Biochemist: How does a nanobody grip a surface where small nonpolar side chains and exposed backbone sit beside both acidic and basic groups? That is the problem at this site on a bacterial C-methyltransferase domain-containing protein.

The target is: MEEREQQGKRVVLWGGGSKAVSFLTRIEGSDSIEQVVDINPHKQGAFMPGTGQMVIAPADLRAAPPDTVIVANPVYEVEIGATLGSLGLSPELLCLDG

The starting nanobody, numbered sequentially rather than by an antibody scheme, is: QVQLQESGGGLVQAGGSLRLSCAVSGSSVSLIVMDWYRQAPGKQRELVASLGRYGSTNYADSVKGRFTITRDNAKNTVYLQMNSLKPEDTAVYYCHAIKEGPIEPGGFYHYWGQGTQVTVSS

In silico complex, binder last:
Amino acid sequence: MEEREQQGKRVVLWGGGSKAVSFLTRIEGSDSIEQVVDINPHKQGAFMPGTGQMVIAPADLRAAPPDTVIVANPVYEVEIGATLGSLGLSPELLCLDG
Amino acid sequence: QVQLQESGGGLVQAGGSLRLSCAVSGSSVSLIVMDWYRQAPGKQRELVASLGRYGSTNYADSVKGRFTITRDNAKNTVYLQMNSLKPEDTAVYYCHAIKEGPIEPGGFYHYWGQGTQVTVSS
């Protein structure tokens, strides 16, 4: 995380559920992850508990293209990749627990 | 349902400035991702600038530092301020919107304006 921030790399976390909360509270440098993506419109526009990252919609990544997307739940990796592709984006995908 | 109407194009000398406007109807401009694209004759349409719902902006390398995308929520309008214009900026400029659609992959709605011509003379 720190190496990607120091090189100017932009990292987002996809999925704003409990896995994301646990990850962000556990790691050093979580403040370098400024945004979390979630498809649930009731989460969008709010902030992650404890660590304060803004929750955005997938389409918002057009205006803030990431270099890396951390996938909170690896079950959704393929779907997330396809969604990123439909937005014209091809970031590195890294899965939690994988 | 979402409709986009561009204006503000025209002829300008190199080094000059123009501001393009995109009037939005059928949705609040604050609820959609707004882009500007351009297409020069014989070339592919290219992304110029994007503005996210929460204020993030992204620009093509060829226009960084010269172009600025903004919005005015009260007027439901998006702008592209173009400074230090070059002949290679000559193109039809299109306003484009992305709205979240169904949850499944590729579930975005895309809306396009009709385009406005920008011509930069040397």

Structural biologist: All structures and outcomes here are computed predictions, not laboratory measurements. Each design mutates the running best binder, and its mutations carry forward only if it improves on it.

Biochemist: Is predicted binding gained or reduced with E100L?

Structural biologist: Greatly reduced. In the binder's CDR3, E100 lies against target A57 and hydrogen-bonds to the backbone of A59. Leucine's side chain cannot make that bond, which may be why no reliable pose emerges.

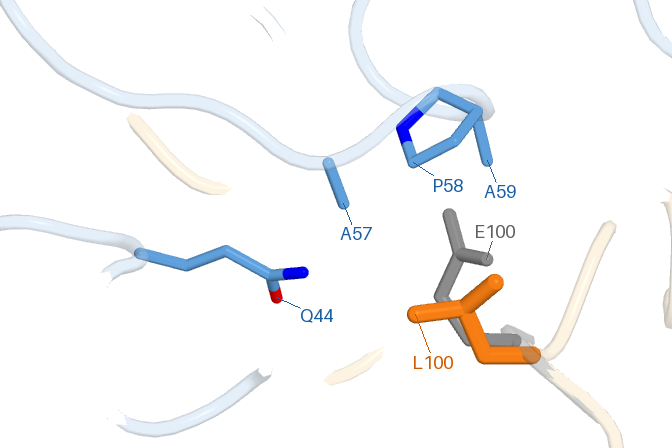
E100L is shown with the old side chain gray, the new one orange, and target Q44, A57, P58 and A59 blue. Here and below, any dashes link polar atoms that lie close in one sampled model; the discussion ignores those that don't recur across predictions.

Biochemist: Do K99A, E104V and F108L strengthen the binder's hold?

Structural biologist: No, predicted binding weakens, and the pose becomes uncertain. Of these CDR3 residues, only F108 has steady partners: target P58, A59, T83 and L87. Leucine may cover that patch less well, but the accompanying charge changes could also matter.

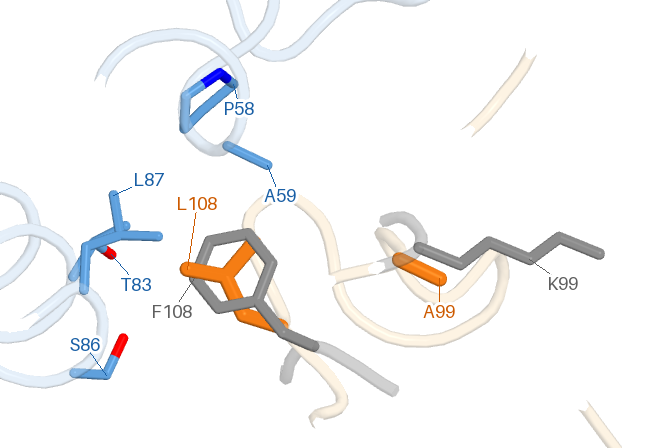
F108L and K99A are shown with target P58, A59, T83, S86 and L87.

Biochemist: Is binding worse or better with G101D?

Structural biologist: Neither; the prediction is about the same. This CDR3 position makes no steady target contact as glycine or aspartate.

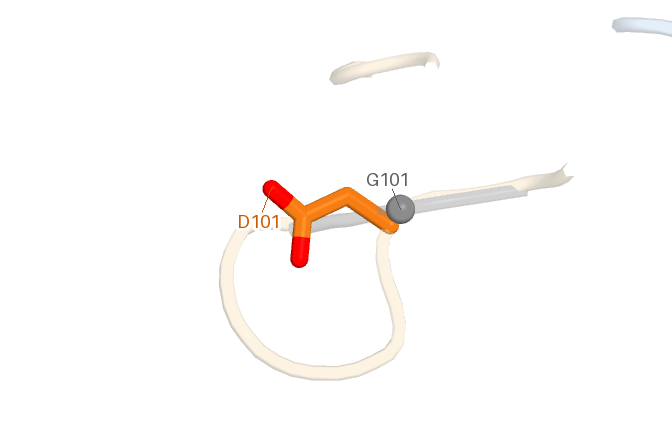
G101D is shown with no target residue close enough to draw.

Biochemist: Does R53I weaken the interaction?

Structural biologist: Yes, the predicted loss is large. R53 in CDR2 hydrogen-bonds to target Q44 and rests against D60, with a backbone hydrogen bond there too. Isoleucine leaves the binder without a settled placement, perhaps because a branched hydrocarbon suits these polar neighbors poorly.

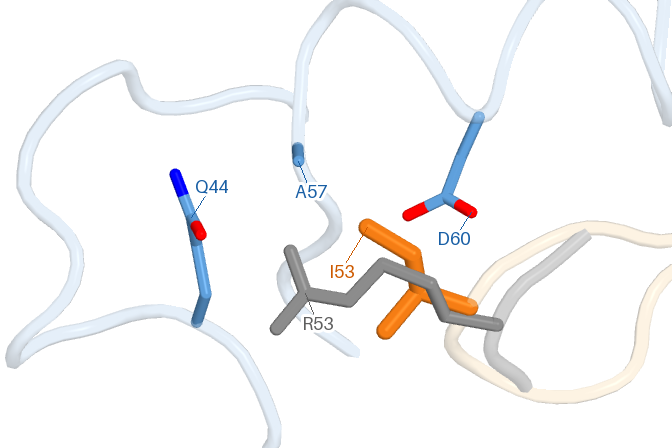
R53I is shown with target Q44, A57 and D60.

Biochemist: Is binding gained or reduced with L51F?

Structural biologist: Neither, by prediction. Either side chain at this CDR2 position only grazes target A63, so the ring adds no real contact.

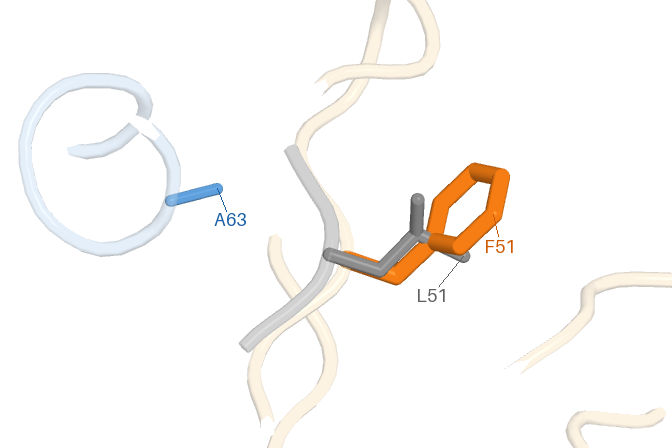
L51F is shown with target A63.

Biochemist: Does Y54R strengthen the hold on the target?

Structural biologist: No, modelled binding gets weaker. The CDR2 tyrosine lies against target G45, M54, I56 and D60 and hydrogen-bonds to the G45 backbone. Arginine can donate hydrogen bonds but probably cannot replace the ring's fit, and its pose is unresolved.

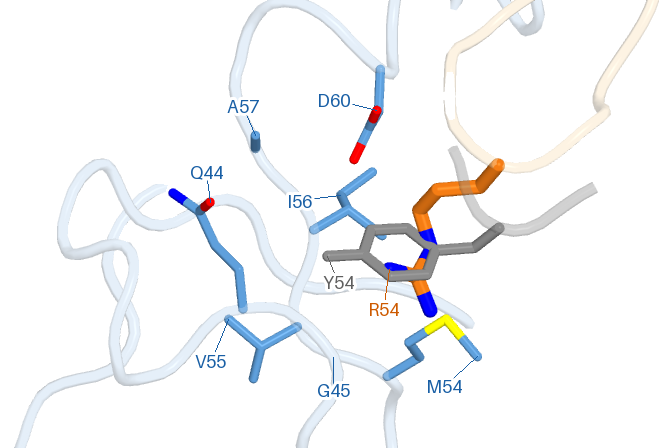
Y54R is shown with target residues including G45, M54, I56 and D60.

Biochemist: Is binding worse or better with S50Y?

Structural biologist: Far worse in the prediction. The small CDR2 serine sits against target A63. Tyrosine may crowd that close approach to the helix, though there is no dependable structure to confirm a clash.

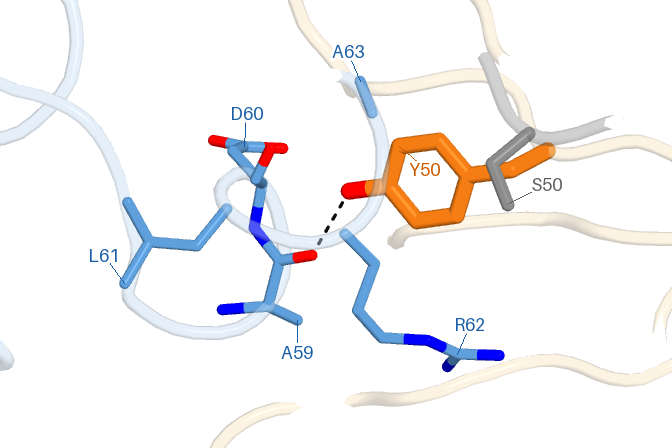
S50Y is shown with target A59 through A63.

Biochemist: Does S56F weaken the interaction?

Structural biologist: No, the predicted interaction tightens. Serine at this CDR2 position meets only target A63, whereas phenylalanine also reaches target Q35, M54 and A64. Covering that largely nonpolar surface apparently outweighs a lost contact between binder V33 and target D60. This becomes the running best.

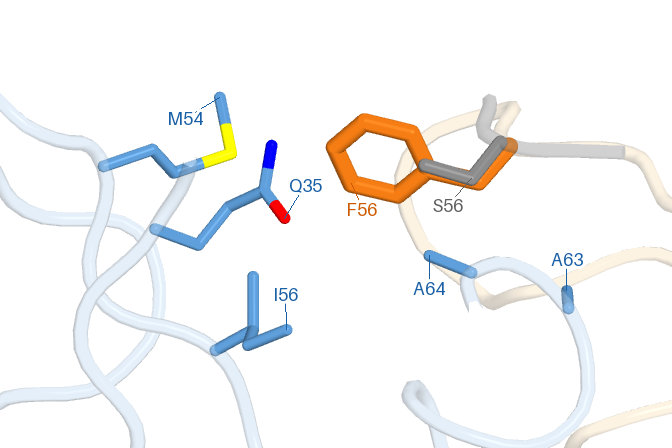
S56F is shown with target Q35, M54, I56, A63 and A64.

Biochemist: With F56 in place, is binding gained or reduced with R53Y?

Structural biologist: Predicted binding is reduced. In the running best, R53 hydrogen-bonds to target Q44 and forms a salt bridge with D60. Tyrosine keeps the backbone hydrogen bond to D60 and touches A57 and D60, but that packing seems a poor trade for arginine's polar links.

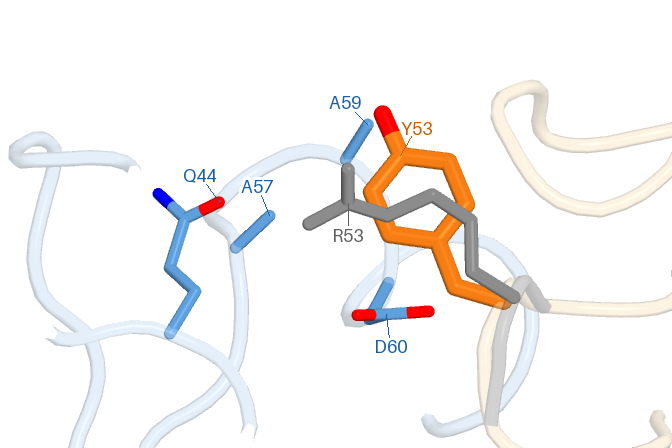
R53Y is shown with target Q44, A57, A59 and D60.

Biochemist: Do S50T, R53I and E100Y strengthen the hold?

Structural biologist: No, computed binding is much weaker, with no trustworthy pose. The mutations alter S50 beside target A63, R53 at Q44 and D60, and E100 at A57 and A59. R53I is damaging alone and probably contributes, but the shares cannot be separated.

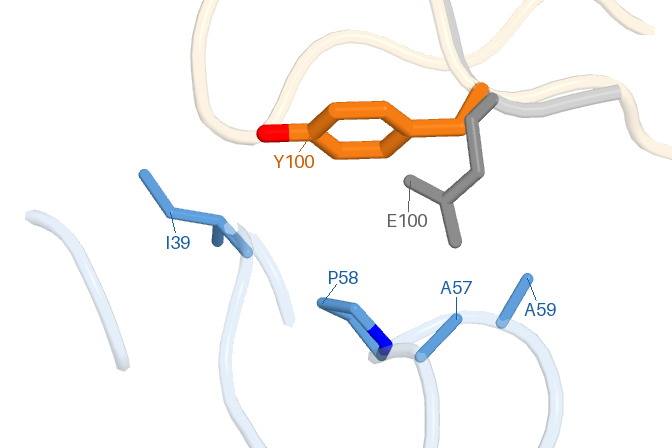
E100Y is shown with target I39, A57, P58 and A59.

Biochemist: Is binding worse or better with D35E?

Structural biologist: It is predicted to be better. This CDR1 acid keeps its salt bridge with target R62 and now also nestles against that residue. Glutamate's extra methylene plausibly gives a more comfortable reach. Although binder E100 loses its packing against target A59, D35E joins S56F in the running best.

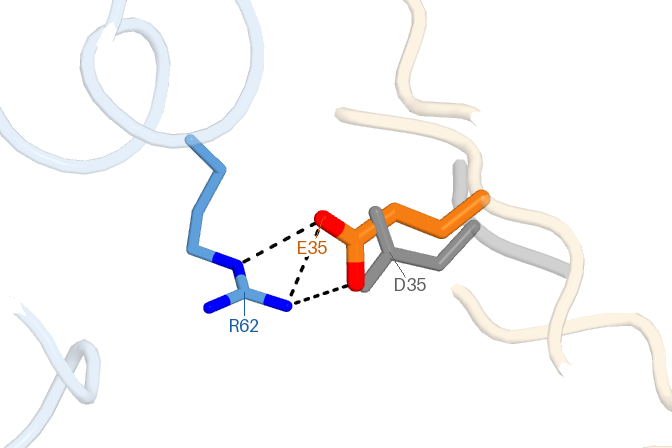
D35E is shown with target R62.

Biochemist: Do S28P, F56Y and I98L weaken the interaction?

Structural biologist: No, the modelled interaction is essentially unaffected. Position 28 in CDR1 has no steady partner either way. Y56 gains a hydrogen bond to target Q35 but loses contact with M54. In CDR3, L98 keeps target R62 and adds A59, against which E100 also packs again. These shifts may offset each other, and the mutations are not kept.

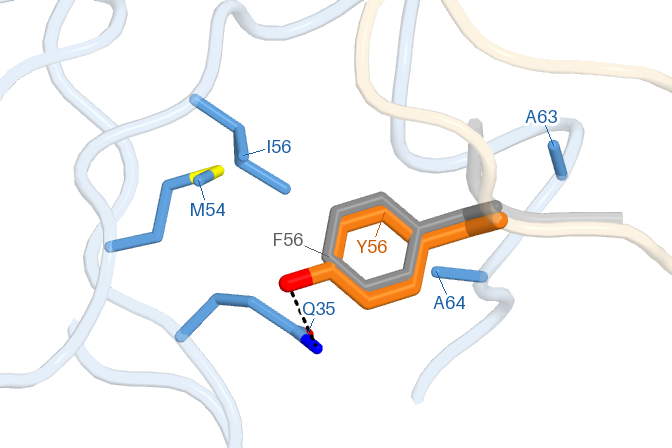
F56Y is shown with target Q35, M54, I56, A63 and A64.

Biochemist: Is binding gained or reduced with R53H, Y54L and E100Y?

Structural biologist: Sharply reduced in the prediction, and the binder cannot be placed reliably. The original residues hydrogen-bond to target Q44, the G45 backbone and the A59 backbone, respectively. Disturbing those bonds together, while removing the Y54 ring, likely costs too much.

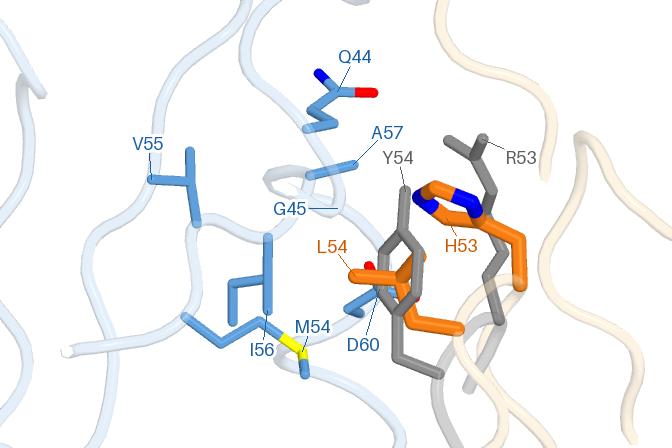
Y54L and R53H are shown with target residues including Q44, G45, M54, I56 and D60.

Biochemist: Do E35V, N58G and I98L strengthen the grip?

Structural biologist: No, it is expected to be far weaker, and the pose is uncertain. Valine cannot keep the salt bridge to target R62, glycine removes the CDR2 side chain beside target A63 and P65, and I98L reshapes another contact with R62. The lost charge is a plausible cause, but is not isolated.

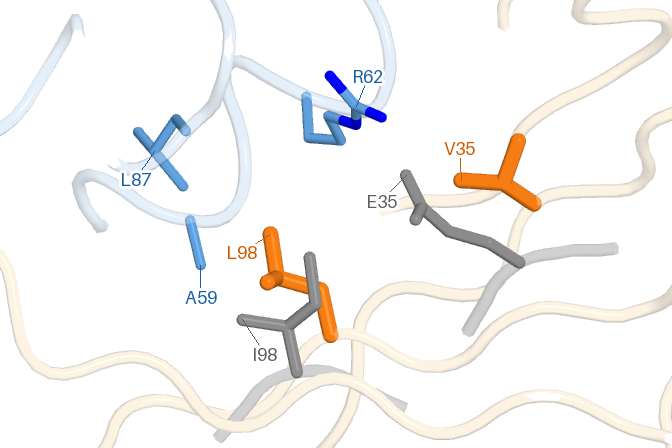
I98L and E35V are shown with target A59, R62 and L87.

Biochemist: Is binding worse or better with E100R?

Structural biologist: Predicted binding is worse. Arginine gives up the contact with target A57 and the bond to the A59 backbone, probably because it cannot accept a hydrogen bond as glutamate does. Binder F108 also loses target P58, and a new backbone hydrogen bond between binder G106 and target S86 apparently fails to compensate.

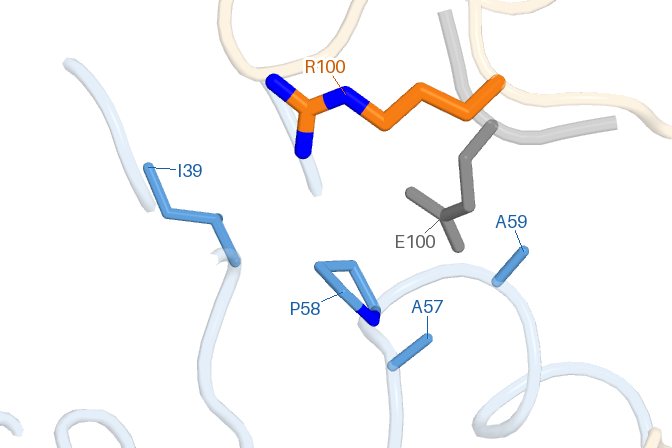
E100R is shown with target I39, A57, P58 and A59.

Biochemist: Do F56Y, G101D and Y109L weaken the interaction?

Structural biologist: No, the computed interaction tightens, and all three enter the running best. Y56 keeps phenylalanine's partners and adds target I56, while CDR3 positions 101 and 109 have no steady contact before or after. Binder E100 gains target P58, and F108 gains S86. However, the hydrogen bonds from R53 to target Q44 and from Y54 to target G45 disappear, as does I98's contact with R62. These mixed changes do not clearly explain the gain, and no single mutation can be credited.

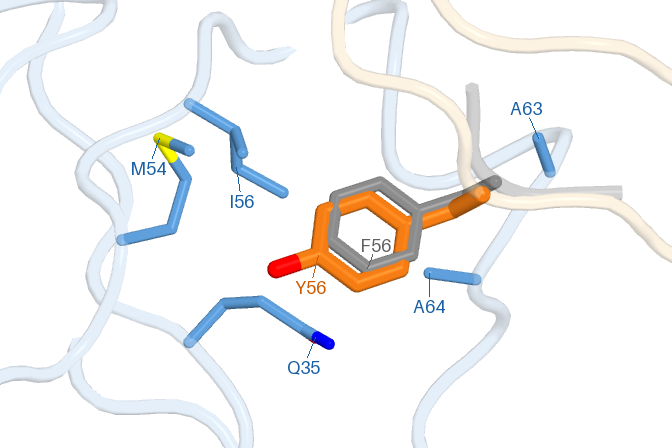
F56Y is shown with target Q35, M54, I56, A63 and A64.

Biochemist: Is binding gained or reduced with R53I, Y56Q and F108R?

Structural biologist: Heavily reduced, by prediction, with no convincing pose. The binder gives up its salt bridge to target D60, its ring beside target I56 and A64, and its ring beside target P58 and L87. Putting hydrocarbon by an acid and polar groups on nonpolar patches is probably a mismatch.

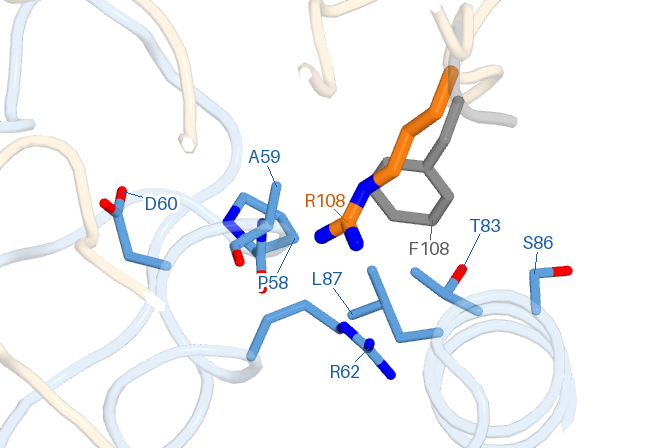
F108R, laid onto the earlier design's pose, is shown with target residues including P58, A59, T83, S86 and L87.

Biochemist: Does G106R strengthen the hold?

Structural biologist: No, predicted binding stays roughly where it is. The CDR3 glycine skims target T83 and S86, while arginine leans against E79 without forming a salt bridge. The mutation is not kept.

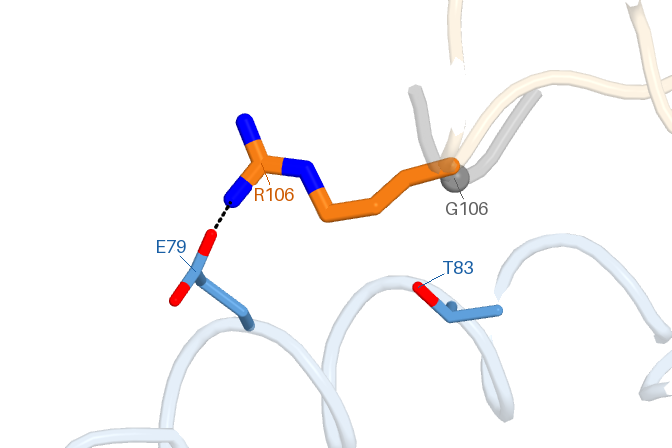
G106R is shown with target E79 and T83.

Biochemist: Is binding worse or better with Y54R, I98L and F108L?

Structural biologist: Far worse as modelled, with no settled placement. I98 only brushes the target, but Y54 spans target Q44, G45, M54, I56 and D60, and F108 covers P58, A59, T83, S86 and L87. Losing both rings is the likeliest explanation.

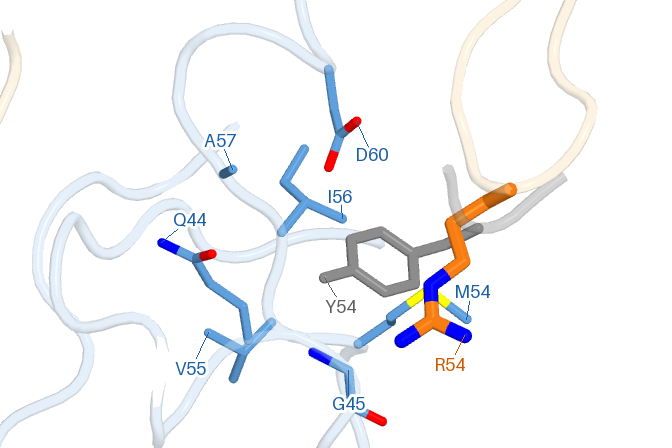
Y54R is shown with target residues including Q44, G45, M54, I56 and D60.

Biochemist: Which design is best overall?

Structural biologist: The one carrying D35E, S56Y, G101D and Y109L. It is predicted to bind far better than the start, with a confidently modelled interface.

Its sequence is: QVQLQESGGGLVQAGGSLRLSCAVSGSSVSLIVMEWYRQAPGKQRELVASLGRYGYTNYADSVKGRFTITRDNAKNTVYLQMNSLKPEDTAVYYCHAIKEDPIEPGGFLHYWGQGTQVTVSS

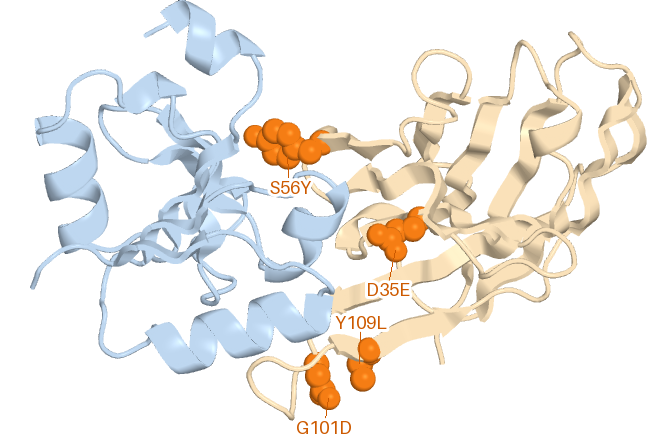
The final complex shows the target in pale blue, the binder in pale orange and the side chains that differ from the start as orange spheres.

Biochemist: What does this target want from a binder?

Structural biologist: The predictions favor complementary charges flanked by aromatic rings. Binder R53 pairs with target D60, and an acid at 35, preferably glutamate, pairs with target R62, which also hydrogen-bonds to framework Y37. Binder E100 supplies an acceptor for the target's A59 backbone.

For packing, they favor binder Y54 beside target G45, M54 and I56, and phenylalanine or tyrosine at binder 56 over target A63 and A64. F108 appears to suit the patch around target P58 and L87, although its replacements all come with other mutations.

They disfavor a bulky ring at binder 50, replacing R53 or E100, and giving up the interface aromatics. Added bulk at the binder's fringe, at 51 or 106, brings no predicted benefit.